Tuning a helical minibinder against an excisionase family protein

The target is a DNA binding domain-containing protein of the excisionase family, from Mycobacteriaceae: MSVLTEHTVLPPTGEAPDSRDLASALASDRKFHLVDESGHTFPLTAELQTVLAQALTALSAGQAVTLESLDTLLSTQEAANLLGISRPTLVKLLESGEIPFTKPGRHRRVQLQHLLDYQRLQREHRGEELATMTAEAADDDAYRAINGFTRTR

The starting design is a 93-residue minibinder: SEELEELIRRLEEQLAEIEERMQRLYKQKHRLYERYFREARRASPEDFREIKRRYRREMRRKMRQVFYLEDLADQVEEQLREAKRELEEEQSQ

In silico complex, binder last:
Amino acid sequence: MSVLTEHTVLPPTGEAPDSRDLASALASDRKFHLVDESGHTFPLTAELQTVLAQALTALSAGQAVTLESLDTLLSTQEAANLLGISRPTLVKLLESGEIPFTKPGRHRRVQLQHLLDYQRLQREHRGEELATMTAEAADDDAYRAINGFTRTR
Amino acid sequence: SEELEELIRRLEEQLAEIEERMQRLYKQKHRLYERYFREARRASPEDFREIKRRYRREMRRKMRQVFYLEDLADQVEEQLREAKRELEEEQSQ
């Protein structure tokens, strides 16, 4: 069981009468307060309100929600699972420096933040990967020889 | 013995120095990664390839230094454990 699975909240199996309305209200520009049993009020910060709105919206749509600190340390196997790659491939990324890691007790640990940073960079630069592949194919004279293709101009 | 106590003191000093150097390297690694991340997020596709290539070269150099110091620290720690065990045996007799 991964660390991420341990912090997962599943959507309710029954209908929660006011969760849909609450999610909509929390997503608004309206300011909210929490009230305890003693009647003491606590303002919700904009950051907390955003987190709650996003979580409730997902749960109301029947989606599971996981909340994790970005400082959470993962094993190499857990990090590989999160990225959907093999553990040896993950280790190559760590050794190349593409994903930072620490090594307490001689075991590699990876911060969740750095895994997400890596995914973001890969998404933002997916076109660069495609352009590199196209350039390599264009340099292959075998394409010209096999297909008899000749540039007309 | 006085010789074992002096050896232990010397080894502890060596270990502290190695650990201080490692702390400085880890801070340098972190700053290097943060600079890379900021630059990479703003980069055009063309610039990104060069930014990543430069970063990998610099980080690989830092990683080699880290691995060297980690290996050295492991060796000093082993010698320290051995010397402390010998001192305990000597003092229990």

The site spans a target loop around P100 and F101, plus a mostly helical stretch where H114, L121 and H125 lie among acidic residues such as D117, E124 and E128. The binder's first helix brings Y33, Y36, F37 and A40 to this surface, and its second brings F48, M63 and several positive side chains. Residues numbered 94 and above here belong to the target, and lower numbers to the binder.

Everything said here about binding comes from computed structures and outcomes, with nothing measured. Each mutant is compared with the parent, the best design up to that point.

Q: What happens with F37→Y/F48→Y, which adds a hydroxyl to a ring on each helix?

A: The pair is computed to be favorable, and this mutant becomes the parent. Y37 rests on target D117 and L121 just as F37 does. F48 touches only H125, whereas Y48 also reaches E128 and E129 and hydrogen bonds to E129. Binder R41 gains packing against L121 and E124 as well. The new hydrogen bond is a plausible contributor, though neither swap is tested alone.

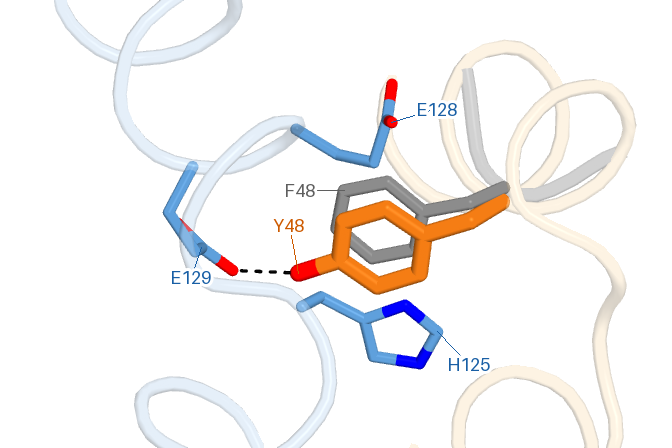
F48→Y beside target H125, E128 and E129, with the old side chain gray, the new one orange and target residues blue. Throughout, dashed lines are the polar contacts of just the one model drawn; the text counts only contacts that most of the models share.

Q: How does Y48→E/D74→Y, both on the second helix, fare?

A: It is computed to be strongly unfavorable. The mutant cannot be placed reliably on the target, so its contacts are unknown. D74 has no stable partner in the parent, which points suspicion at position 48, where glutamate removes the ring and would bring negative charge close to target E128 and E129.

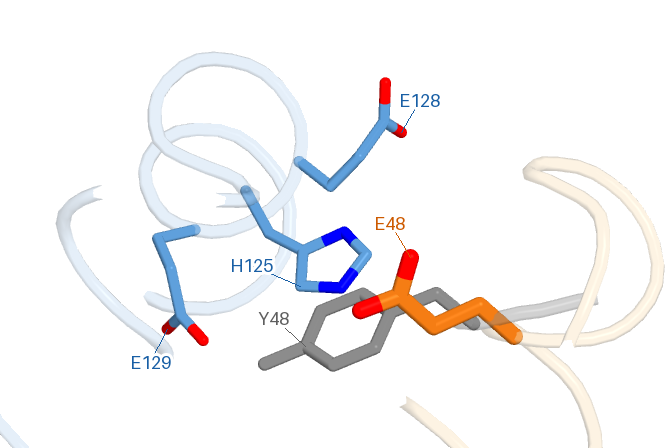
Y48→E with target H125, E128 and E129.

Q: What about R41→W/M63→K?

A: This combination is computed to be highly unfavorable, and no dependable bound arrangement emerges. In the parent, R41 in the binder's loop forms a salt bridge with target E124, while M63 leans on F101. Tryptophan cannot make that bridge, and lysine puts a charge at a greasy contact, so either could be responsible.

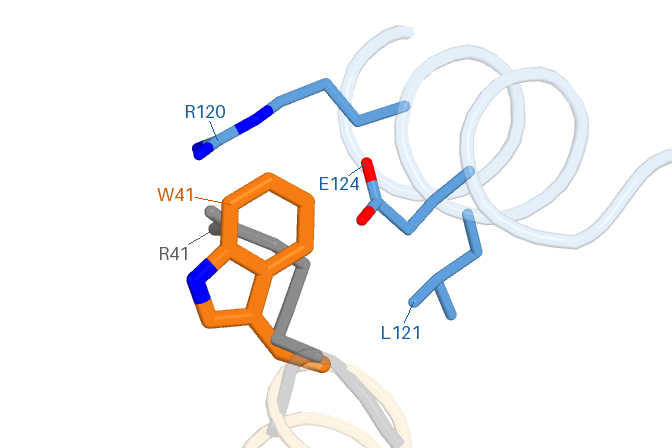
R41→W near target R120, L121 and E124.

Q: What does K52→Y do on the second helix?

A: The swap is computed to be unfavorable. K52 forms salt bridges with target E98, E129 and E136. Tyrosine still fits, lying against E98, T132 and E136 and hydrogen bonding to E98, but it carries no charge. In so acidic a neighborhood, packing apparently does not make up for the lost salt bridges.

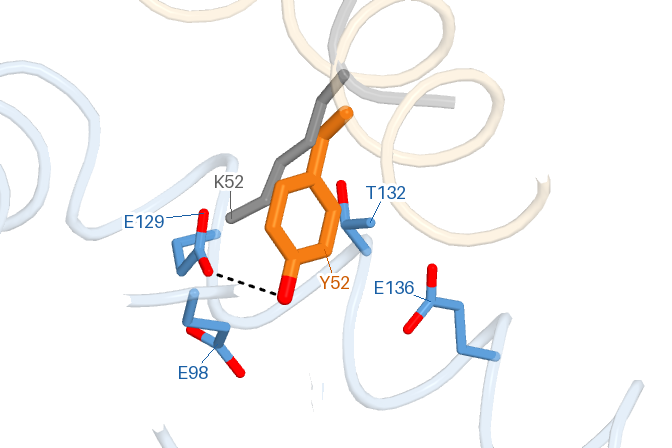
K52→Y among target E98, E129, T132 and E136.

Q: And Y37→I, trading a ring for a branched side chain?

A: The result is computed to be unfavorable. Y37 spans target D117 and L121, but isoleucine reaches only L121. Binder R41 also rearranges, pairing with D117 and giving up L121 and E124. A ring at 37 seems to cover this target helix better and may help position its neighbor.

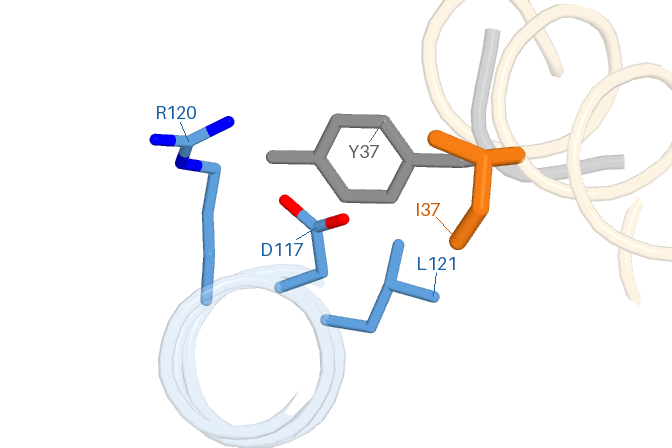
Y37→I facing target D117, R120 and L121.

Q: Where does Y33→R/F67→D lead?

A: The mutant is computed to be unfavorable, and its position on the target is uncertain. In the parent, Y33 sits against target P100 and H114, while F67 has no consistent contact. Arginine probably matches those rings less well than tyrosine, although the new aspartate on the second helix may also matter.

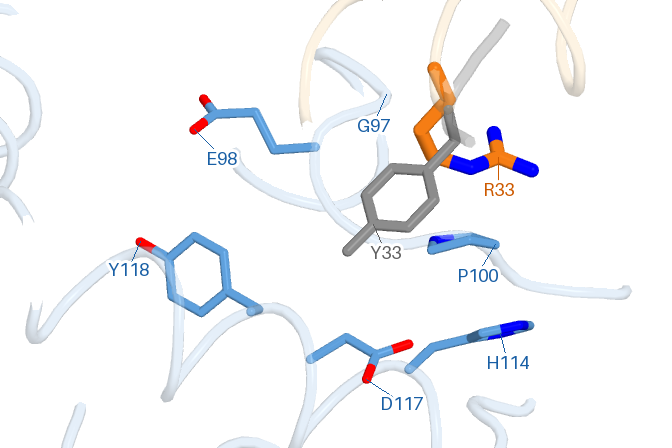
Y33→R with target residues including P100, H114 and D117.

Q: What if the pairing is Y33→R/D74→S instead?

A: This version is computed to be very unfavorable, again without a trustworthy placement. It removes the same ring from target P100 and H114, along with an aspartate that has no lasting partner. The shared arginine is the natural suspect, but the contacts do not explain why this pairing does worse.

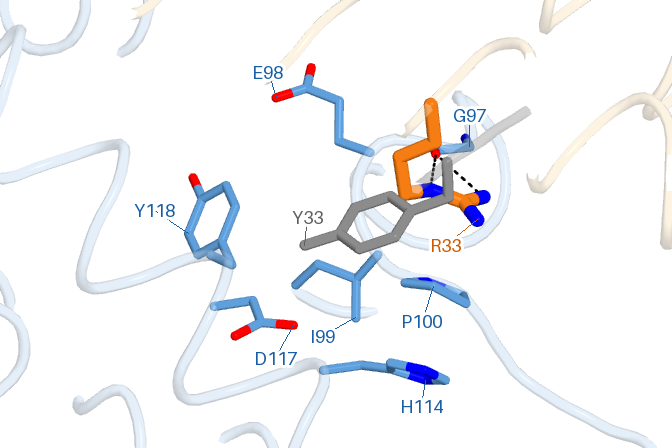
Y33→R amid target I99, P100, H114 and Y118.

Q: What comes of E34→K/E70→D, a charge reversal and a shorter acid?

A: Together they are computed to be about neutral, so the parent stays. Neither residue at 34 engages the target steadily. E70 only grazes target K103, whereas D70 forms salt bridges with K103 and R106 and a backbone hydrogen bond with R106. Extra contacts in a model do not always bring a predicted gain.

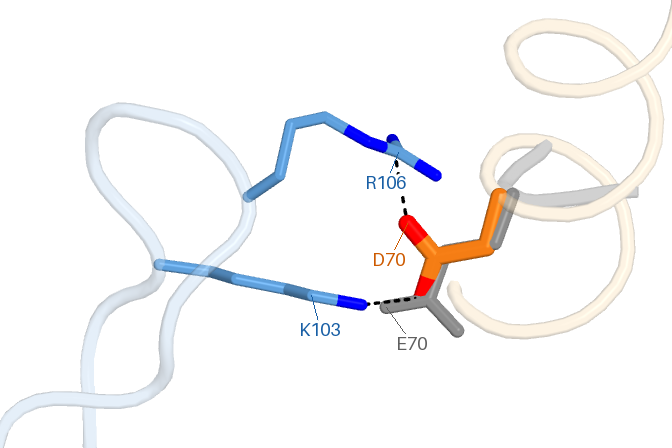
E70→D next to target K103 and R106.

Q: How about exchanging rings, with Y26→W/Y48→H?

A: The exchange is computed to be strongly unfavorable and leaves the binding geometry unresolved. In the parent, Y26 on the first helix touches target T102, and Y48 lies across H125, E128 and E129. Tryptophan may crowd the target loop, or histidine may fall short of E129. The two effects cannot be separated here.

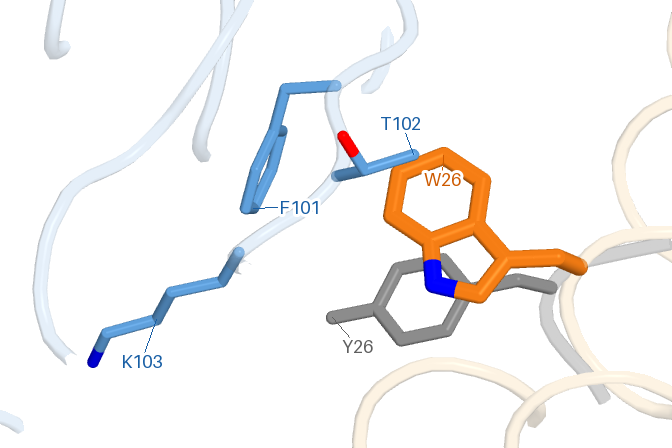
Y26→W alongside target F101, T102 and K103.

Q: What is the effect of R41→K/R56→N?

A: Replacing these arginines is computed to be unfavorable. K41 stays near the like charge of target R120 but loses arginine's packing and its salt bridge with E124. N56 still touches target E136, without the salt bridge that R56 makes there. Lost charge pairing at either position could account for the result.

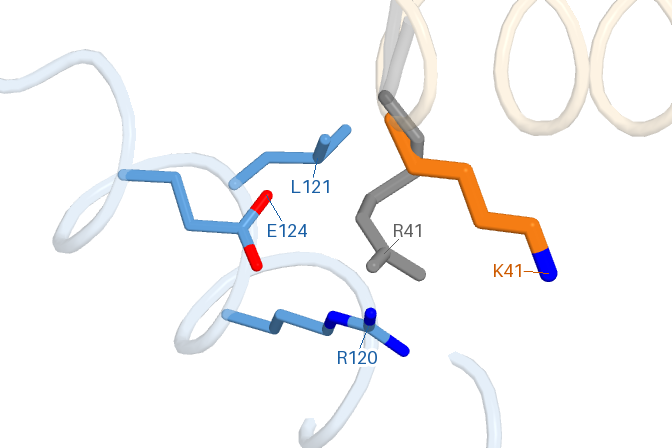
R41→K with target R120, L121 and E124.

Q: What does Y33→Q do on its own?

A: This single swap is computed to be highly unfavorable, with no reliable model of the complex. Glutamine can form hydrogen bonds, but it lacks the broad face that tyrosine presents to target P100 and H114. With nothing else changed, this suggests that ring packing here helps seat the binder.

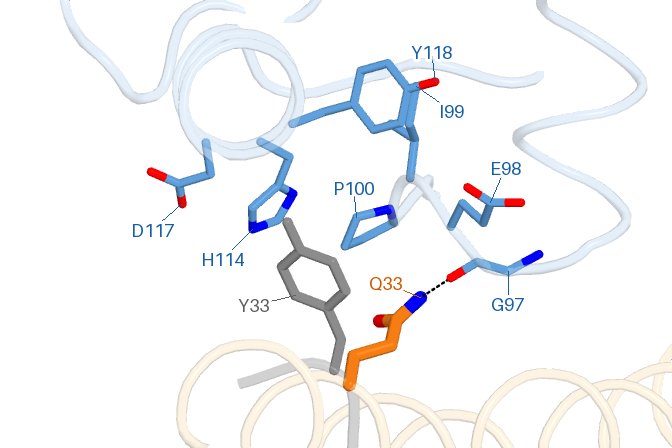
Y33→Q near target P100, H114, D117 and Y118.

Q: And A40→P, at the end of the first helix?

A: Proline is computed to be very unfavorable, and the binder finds no clear placement. A40 nestles against target L121 and makes a backbone hydrogen bond with H125. Proline lacks an amide hydrogen and restricts the backbone, so it likely distorts the helix end at this close approach.

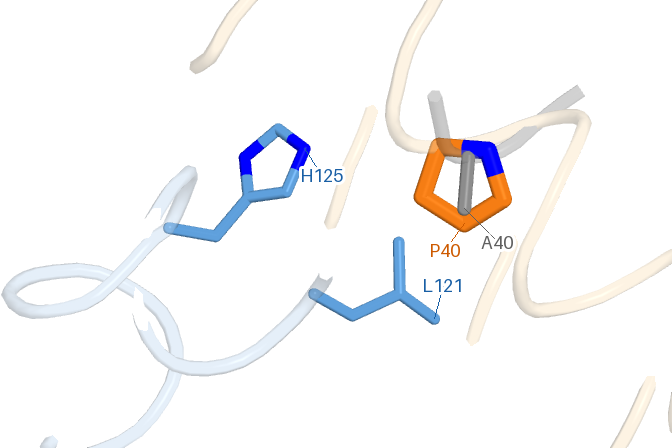
A40→P beside target L121 and H125.

Q: How does Y48→T compare with the parent?

A: It is computed to be strongly unfavorable, and its contacts cannot be assigned with confidence. Threonine keeps a hydroxyl, but on a short, branched side chain that suits helices less well. It probably can neither cover target H125 and E128 nor deliver that hydroxyl to E129 as tyrosine does.

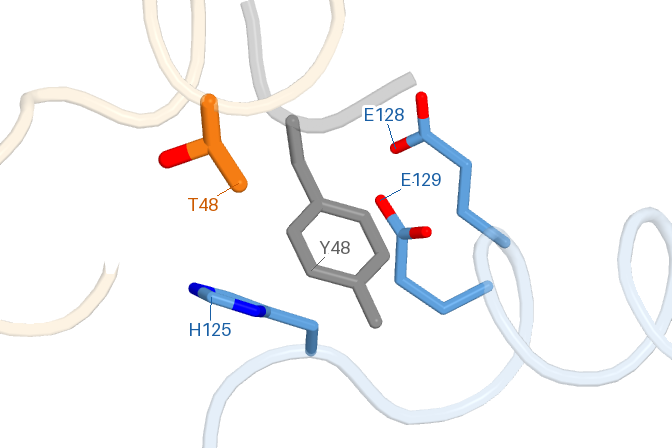
Y48→T opposite target H125, E128 and E129.

Q: What happens with Y33→F/E77→Y?

A: This mutant is computed to be strongly favorable and takes over as the parent. F33 keeps target P100 and H114 and adds packing against D117. Nearby, binder H30 settles onto P100 and H114 and Y26 reaches K103, while R41 and Y55 lose some packing. Position 77 has no steady contact before or after. Dropping the hydroxyl at 33 may let the first helix sit more snugly, but a contribution from Y77 cannot be excluded.

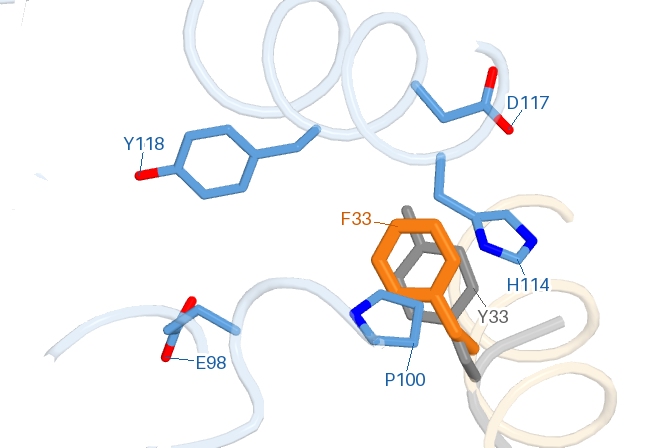
Y33→F with target E98, P100, H114, D117 and Y118.

Q: What does A40→Q/M63→V do to this parent?

A: The pair is computed to be highly unfavorable, leaving no convincing bound structure. Glutamine may be too large for the space A40 occupies by target L121 and H125. Valine, meanwhile, may be too short to reach E95 and F101 as M63 does. Either could unsettle the interface.

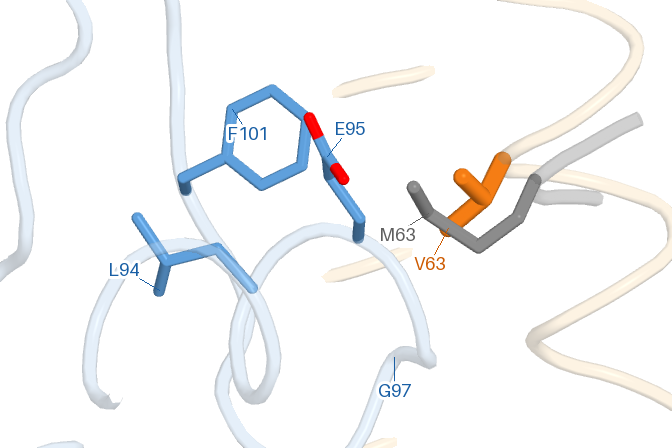
M63→V near target L94, E95, G97 and F101.

Q: How does Y26→L/R56→H turn out?

A: The outcome is computed to be very unfavorable, and the mutant's placement is unreliable. In the parent, Y26 lies along target T102 and K103, and R56 forms salt bridges with E98 and E136. Leucine offers less flat surface, and histidine is shorter than arginine and mostly uncharged, so both helices may lose support.

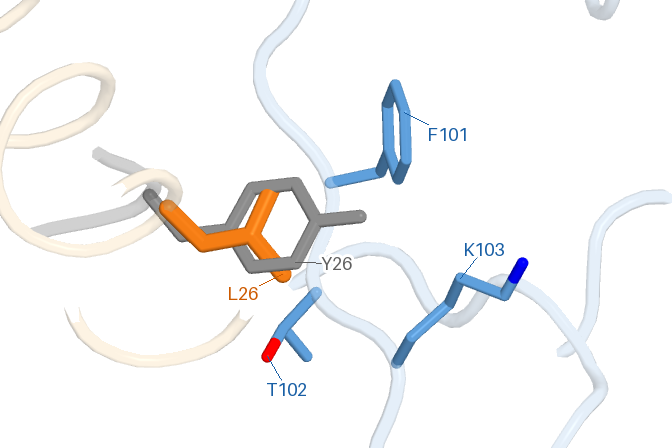
Y26→L beside target F101, T102 and K103.

Q: What about F33→V/Y48→W, shrinking one side chain and enlarging another?

A: These swaps are computed to be strongly unfavorable, with no well-defined complex. Valine likely cannot span target P100, H114 and D117 as F33 does. Tryptophan keeps an aromatic surface at 48, but changes its shape and lacks the hydroxyl that bonds to E129. How much each costs is unknown.

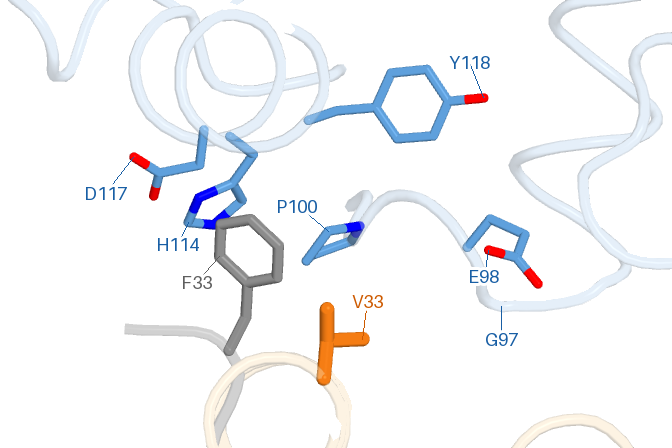
F33→V among target P100, H114, D117 and Y118.

Q: What does K29→V do on the first helix?

A: Valine is computed to be favorable, and the swap is kept. K29 hydrogen bonds to the backbone of target F101, whereas V29 rests on P100. Binder H30 now bonds to that backbone instead, Y26 gains packing against F101, and M63 gains it against G97. A compact nonpolar side chain seems to suit the proline while letting a neighbor take over the polar role.

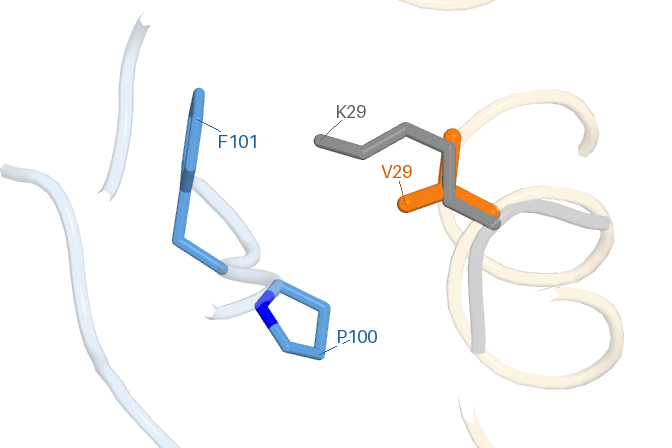
K29→V with target P100 and F101.

The best design overall carries K29→V/Y33→F/F37→Y/F48→Y/E77→Y and is computed to be far more favorable than the start, with a confidently predicted interface: SEELEELIRRLEEQLAEIEERMQRLYKQVHRLFERYYREARRASPEDYREIKRRYRREMRRKMRQVFYLEDLADQVYEQLREAKRELEEEQSQ

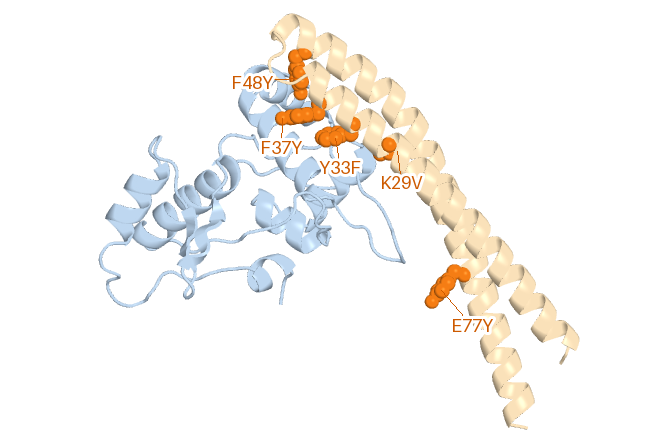
The whole final complex, with the target pale blue, the binder pale orange and side chains that differ from the start as orange spheres.

So what does this target want from a binder? Around target P100 and H114, the predictions favor close packing from the first helix: an aromatic ring at 33, phenylalanine in the best design, with a compact V29 nearby and Y26 and H30 along the target loop. At target L121, they favor a ring at 37 and a small, helix-friendly alanine at 40.

On the second helix, the predictions favor tyrosine at 48, covering target H125 and bonding to E129, and long positive side chains at 52 and 56 facing the glutamates. The best design also retains R41 and M63, although the evidence for them, as for Y26 and R56, comes only from paired swaps.

The changes the predictions argue against are removing the rings at 33, 37 or 48, putting proline at 40, and giving up positive charge opposite target E98, E129 and E136.